Client: The target is Ribonuclease HII, with this sequence: MPYEPPTHTVERSLRATTGAKVIAGVDEVGRGAWAGPVTVCAAITGLRRPPEGLTDSKLLTVKRRTVLAEELRKWVTSYALGHASPEEIDALGMTAALRLAAVRALEALPVRPDAVILDGKHDYLGSPWKVRTVIKGDQSCVAVAAASVIAKVQRDKMMAELGIEHADFGFAANAGYPSPVHKAALAERGPTPYHRLSWAYLDALPQWRHLKKVRSWADGSVPEIEGQLGFDF

The starting binder is a nanobody, numbered sequentially along its chain: EVQLVESGGGLVQPGRSLTLSCAASGFILSLQKMGWYRQAPGKQRELVAAISDTGAKYADSVKGRFTISRDNAKNSIYLQMNSLRPEDTALYYCAAQSIFLPSLGYWGQGTQVTVSS

Consultant: Every structure and outcome here is a computed prediction, not an experimental measurement.

Client: Would you expect Asp53Tyr + Phe100Asp to loosen this binder's hold on the target?

Consultant: Yes, the predicted hold loosens. In the starting binder, Asp53 in CDR2 hydrogen-bonds to the target's His83, while Phe100 in CDR3 nestles among the target's Pro37, Met158, Met159, Leu162 and Tyr194. The variant cannot be placed reliably, so its contacts are unknown. A charge in that greasy pocket is plausibly costly, but the two changes cannot be judged separately. The starting design remains the parent, the best so far, on which each trial builds.

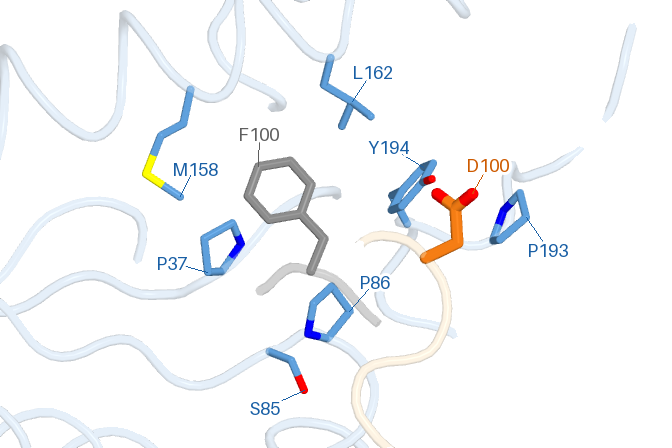
Phe100Asp, with the variant laid onto the parent's pose, shows the old side chain in gray, the new in orange, and target residues including Pro37, Met158 and Tyr194 in blue. The close-ups each come from a single predicted structure, whose polar contacts are dashed; some don't hold up in repeat predictions, and the text doesn't count them.

Client: Gain, loss or no change from Leu31Ile?

Consultant: Essentially no change in predicted binding, so the parent stays. Leu31 in CDR1 rests against the target's Met158 and Glu161, whereas isoleucine finds no lasting partner. The binder's Ile28 and Ser30 also leave Glu161, but its Phe27 takes over there and its Leu29 reaches the target's Lys157. The loop seems to have comparably good alternative arrangements.

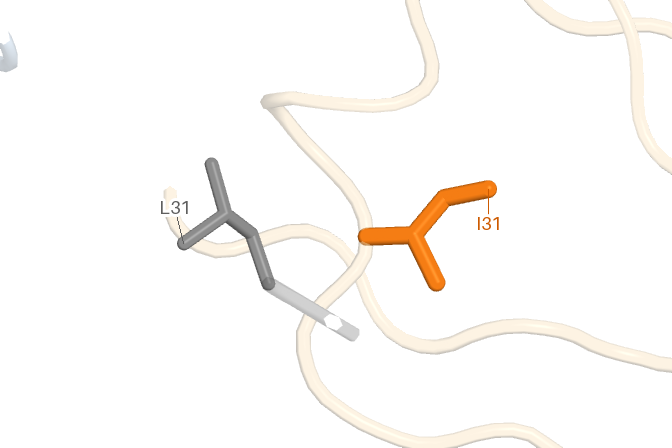
Leu31Ile is shown with the parent laid onto the new pose and no target residue near enough to draw.

Client: Is binding worse or better with Tyr58Phe + Leu101Arg?

Consultant: Better, by prediction, and this becomes the parent. Position 58 in CDR2 only grazes the target's Phe233 with either ring. In CDR3, Leu101 lies against the target's Glu87, Pro193 and Tyr194, and arginine keeps the latter two. A positive charge may suit the acidic neighborhood, though no salt bridge appears. Contacts also shift elsewhere, with the binder's Glu1 and Phe27 reaching the target's Glu165, and this trial alone cannot divide the credit.

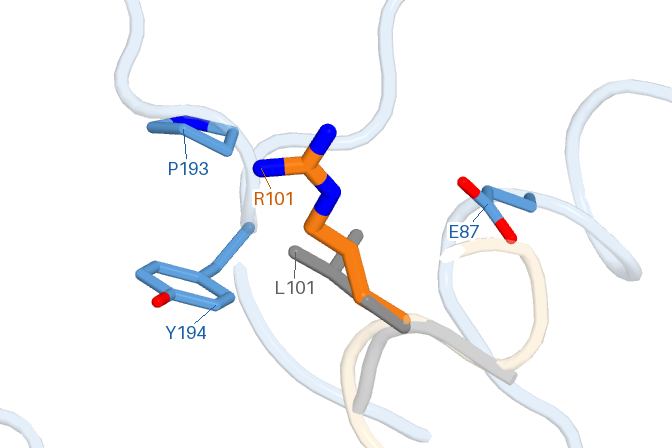
Leu101Arg is shown beside the target's Glu87, Pro193 and Tyr194.

Client: Could Phe100Leu give the binder a tighter hold?

Consultant: Yes, a tighter hold is predicted, and the change is carried forward. Leucine gives up the ring's contacts with the target's Gly36 and Met159 but keeps Pro37, Met158, Leu162 and Tyr194. Meanwhile the binder leaves the target's Glu165, and its Ile28, Ser30 and Leu31 regain contacts on the helix bearing Met158 and Glu161. A smaller hydrophobic side chain may fit the pocket more comfortably and let CDR1 settle alongside.

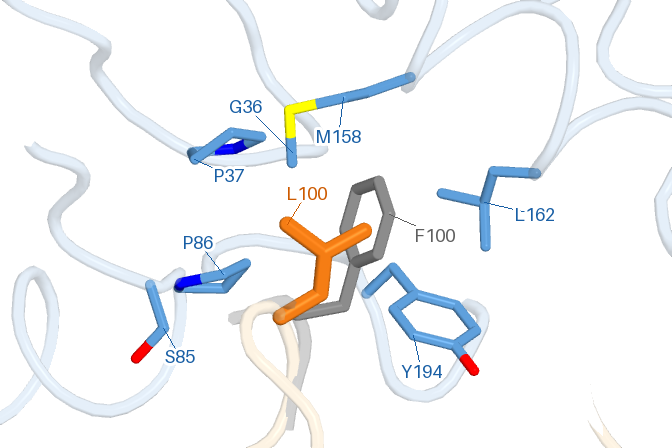
Phe100Leu is shown among target residues including Pro37, Met158, Leu162 and Tyr194.

Client: Would you expect Asp53Ile to loosen the hold?

Consultant: Yes, the modelled hold loosens, and the parent stays. The parent's Asp53 hydrogen-bonds to the target's His83 and Gln154. Isoleucine can make neither bond and instead meets the target's Ala108, while CDR1 shifts its contacts again. The nonpolar contact apparently does not repay the lost polar ones.

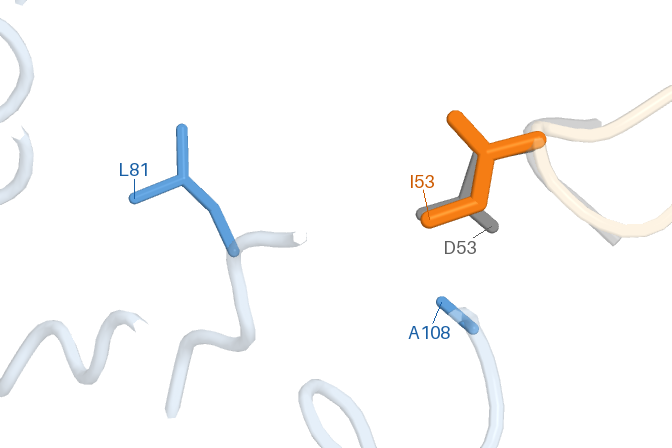
Asp53Ile is shown near the target's Leu81 and Ala108, with the parent laid onto the new pose.

Client: Gain, loss or no change from Phe58Tyr?

Consultant: No real change is predicted, so the parent keeps Phe58. With or without the hydroxyl, the ring merely brushes the target's Phe233. Since this reverses half of Tyr58Phe + Leu101Arg at no evident cost, the arginine probably supplies that pair's gain.

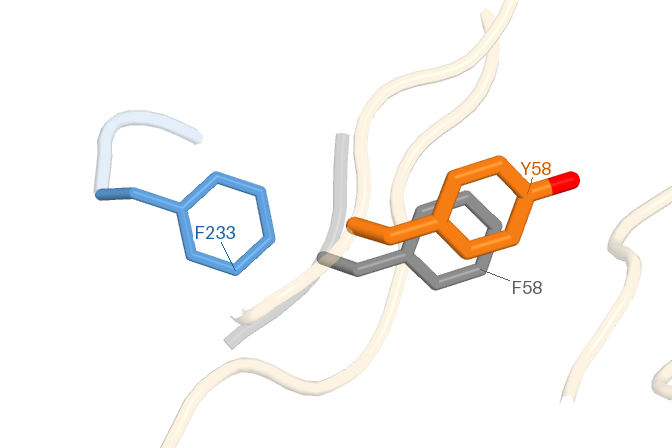
Phe58Tyr is shown with the target's Phe233.

Client: Is binding worse or better with Arg101Glu?

Consultant: Far worse in the prediction, so arginine stays. The binder's Arg101 leans on the target's Pro193 and Tyr194, while glutamate retains only Tyr194. It also brings a negative charge near the target's Glu87. Repulsion is a reasonable inference, and it fits the apparent order at this position: positive arginine, then neutral leucine, then negative glutamate.

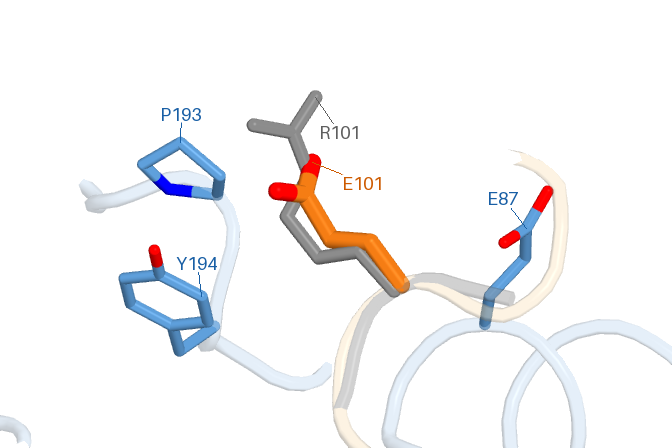
Arg101Glu is shown alongside the target's Glu87, Pro193 and Tyr194.

Client: Could Leu31Tyr tighten the hold?

Consultant: No, the computed hold is looser, and the change is dropped. Tyrosine touches the target's Met158 as leucine does, but the binder's Ser30 and Asp53 lose their hydrogen bonds to the target's Glu161 and His83, respectively. The binder's Thr54 also moves from the target's Leu81 to Ala108. The bulkier ring may nudge neighboring parts of the interface out of place.

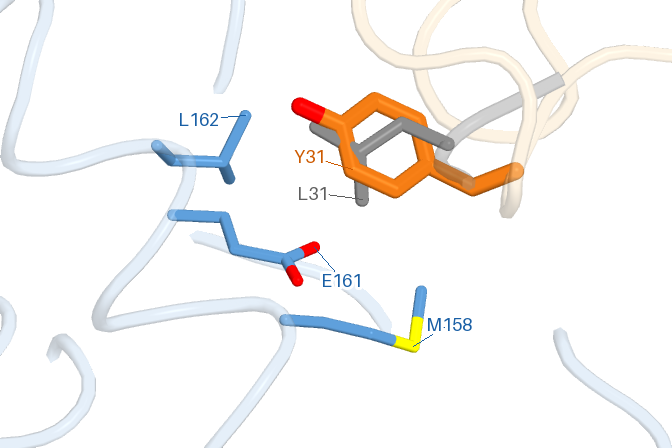
Leu31Tyr is shown with the target's Met158, Glu161 and Leu162.

Client: Would you expect Ala50Trp to loosen the hold?

Consultant: No, the predicted hold is about the same, and the parent stays. Ala50 in CDR2 touches Phe231 in the target's C-terminal tail. Tryptophan keeps that contact, hydrogen-bonds to the same residue's backbone and reaches the target's Phe233. The contacts do not explain why these additions bring no gain.

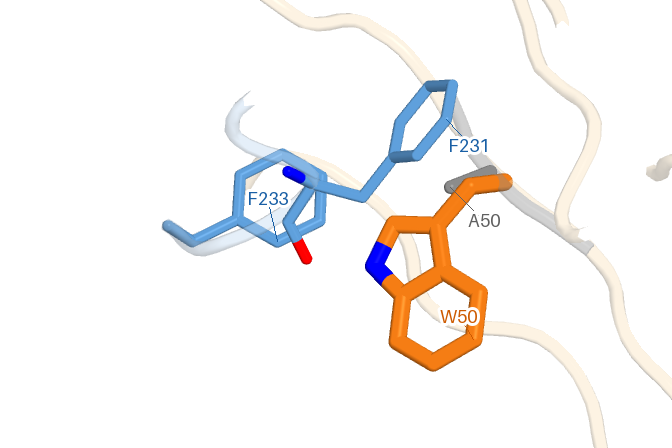
Ala50Trp is shown beside the target's Phe231 and Phe233.

Client: Gain, loss or no change from Ala59Leu + Pro102His?

Consultant: A large predicted loss, so neither is kept. In the parent, Ala59 in CDR2 contacts the target's Phe233, and Pro102 in CDR3 sits against the target's Ser85, Glu88 and Ile225. No dependable arrangement emerges for the variant complex. Both replacements are bulkier, and histidine also removes proline's backbone restraint, so either or both could be responsible.

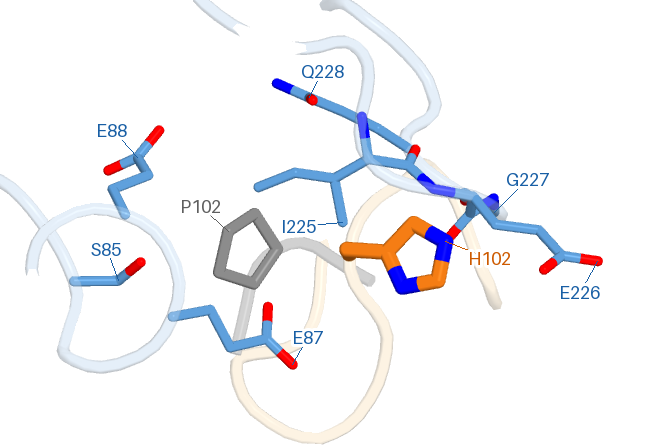
Pro102His is shown with the variant laid onto the parent's pose, near target residues including Ser85, Glu87, Glu88 and Ile225.

Client: Is binding worse or better with Lys33Ala + Gly105Tyr?

Consultant: Predicted binding is far worse, and the parent stays. Position 33 in CDR1 still touches the target's Phe231 as alanine. Gly105 in CDR3 only skims the target's Gly227 and Leu229, whereas tyrosine hydrogen-bonds to the backbone of the target's Gly230 and lies against Phe231. CDR1 also rearranges its contacts. Losing lysine's reach or glycine's flexibility might outweigh the new bond, but the contacts do not settle it.

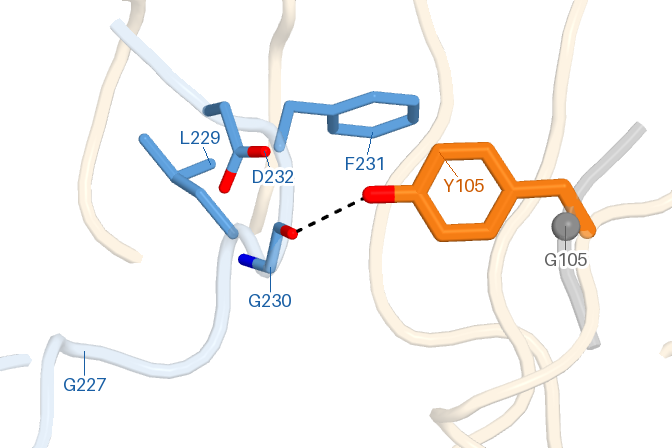
Gly105Tyr is shown with target residues including Leu229, Gly230 and Phe231.

Client: Could Phe58Tyr + Ile99Asn give a tighter hold?

Consultant: No, a much looser hold is predicted, and both are dropped. Binder position 58 still only grazes the target's Phe233, and Phe58Tyr alone is neutral on this parent, which points to Ile99Asn in CDR3. Both isoleucine and asparagine contact the target's His83, though CDR1 shifts in the variant. A likely cost is shielding a polar amide from water without giving it a hydrogen bond to the target.

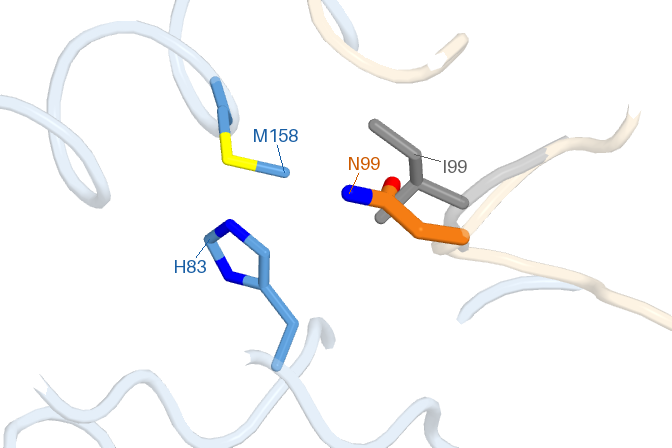
Ile99Asn is shown with the target's His83 and Met158.

Client: Would you expect Gly55His to loosen the hold?

Consultant: No, it tightens the predicted hold, and this becomes the parent. Gly55 in CDR2 has no stable partner, whereas histidine reaches the target's Ala108 and Phe233. The binder's Lys33 gains a hydrogen bond to Phe233's backbone and its Ser52 also meets that residue, although its Leu47 and Ala95 each lose a tail contact. Histidine may help secure the tail's end against the body of the target.

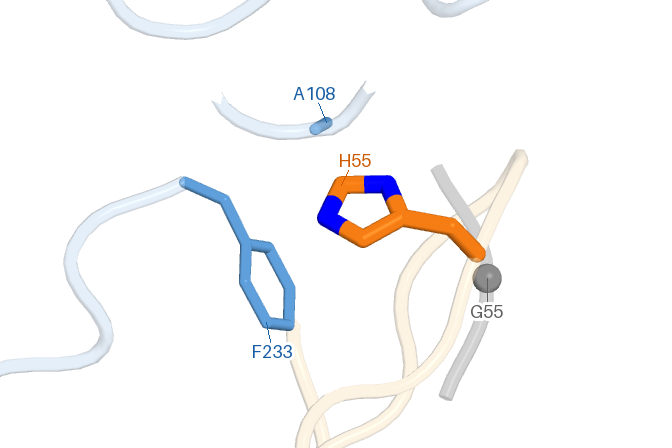
Gly55His is shown beside the target's Ala108 and Phe233.

Client: Gain, loss or no change from Pro102Asn?

Consultant: A loss in predicted binding, so proline stays. The binder's Pro102 fits against the target's Ser85, Glu87 and Glu88. Asparagine hydrogen-bonds to Ser85, makes a backbone hydrogen bond with Glu87 and still touches Glu88, and the binder's Arg101 even gains a salt bridge to Glu87. Proline's rigidity may be worth more than these polar bonds, which must compete with water.

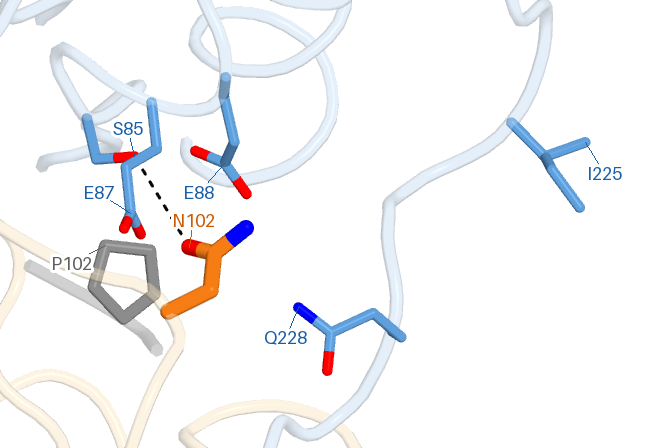
Pro102Asn is shown among target residues including Ser85, Glu87 and Glu88.

Client: Is binding worse or better with Leu29Phe?

Consultant: Better, as computed, and the change joins the parent. Neither side chain at this CDR1 position makes a persistent contact with the target. The only new contact is between the binder's Leu31 and the target's Leu162. Phenylalanine may support the loop from within, though the contacts cannot establish that.

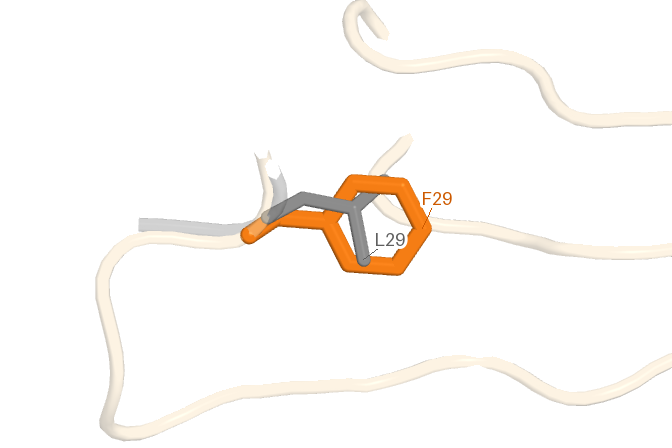
Leu29Phe is shown with no target residue close enough to draw.

Client: Could Ile51Arg give the binder a tighter hold?

Consultant: No, the predicted hold stays similar, and the parent is kept. Either side chain at this CDR2 position makes only glancing contact with the target's Phe233, so the added charge seems to find no partner. The binder's Thr54 loses touch with the target's Leu81 without evident cost.

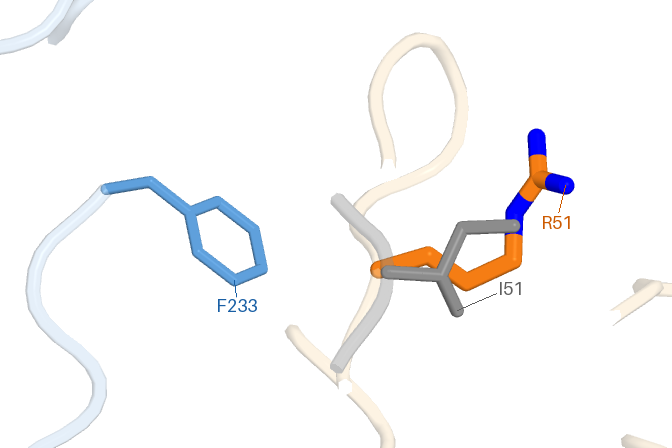
Ile51Arg is shown near the target's Phe233.

Client: Which design comes out best overall?

Consultant: The one carrying Leu29Phe + Gly55His + Tyr58Phe + Phe100Leu + Leu101Arg. Its predicted binding is far better than the starting design's, and its interface is modelled with confidence.

Its sequence is: EVQLVESGGGLVQPGRSLTLSCAASGFIFSLQKMGWYRQAPGKQRELVAAISDTHAKFADSVKGRFTISRDNAKNSIYLQMNSLRPEDTALYYCAAQSILRPSLGYWGQGTQVTVSS

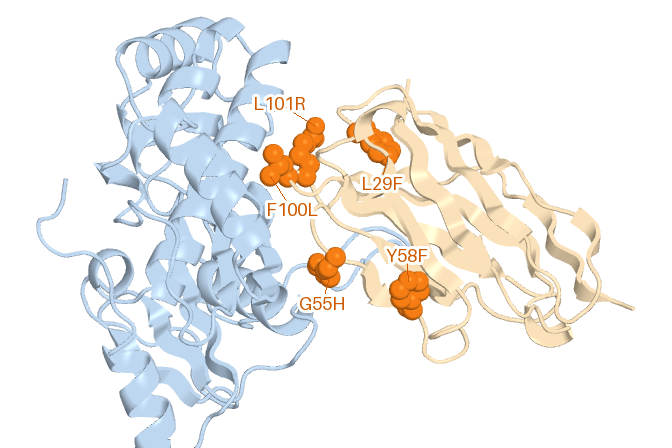
The whole final complex shows the target in pale blue and the binder in pale orange, with side chains that differ from the start as orange spheres.

Client: What does this target want from a binder?

Consultant: In CDR3, the predictions favor hydrophobic Ile99 against the target's His83, and leucine over phenylalanine at 100, in the pocket lined by the target's Pro37, Met158, Leu162 and Tyr194. Next come positive Arg101 over the target's Pro193 and Tyr194, and rigid Pro102 beside the target's Ser85, Glu87 and Glu88, with the binder's Ser103 hydrogen-bonding to Glu87.

In CDR2, they favor Asp53 as a polar partner for the target's His83, and His55 spanning the target's Ala108 and Phe233. The binder's Lys33, Tyr37, Leu47, Ala50 and Trp107 cradle the target's tail. In CDR1, they favor Phe29 and a modestly sized hydrophobic residue at 31, with Ile28 and Ser30 meeting the target's Glu161. Binder positions 50, 51 and 58 tolerate the replacements tried.

The predictions argue against a negative charge at binder position 101, a polar amide at 99, isoleucine at 53, tyrosine at 31 and giving up proline at 102. Asp53Tyr + Phe100Asp, Ala59Leu + Pro102His and Lys33Ala + Gly105Tyr are disfavored as pairs. Extra contacts alone do not ensure better predicted binding: fit, charge and loop shape appear to matter more.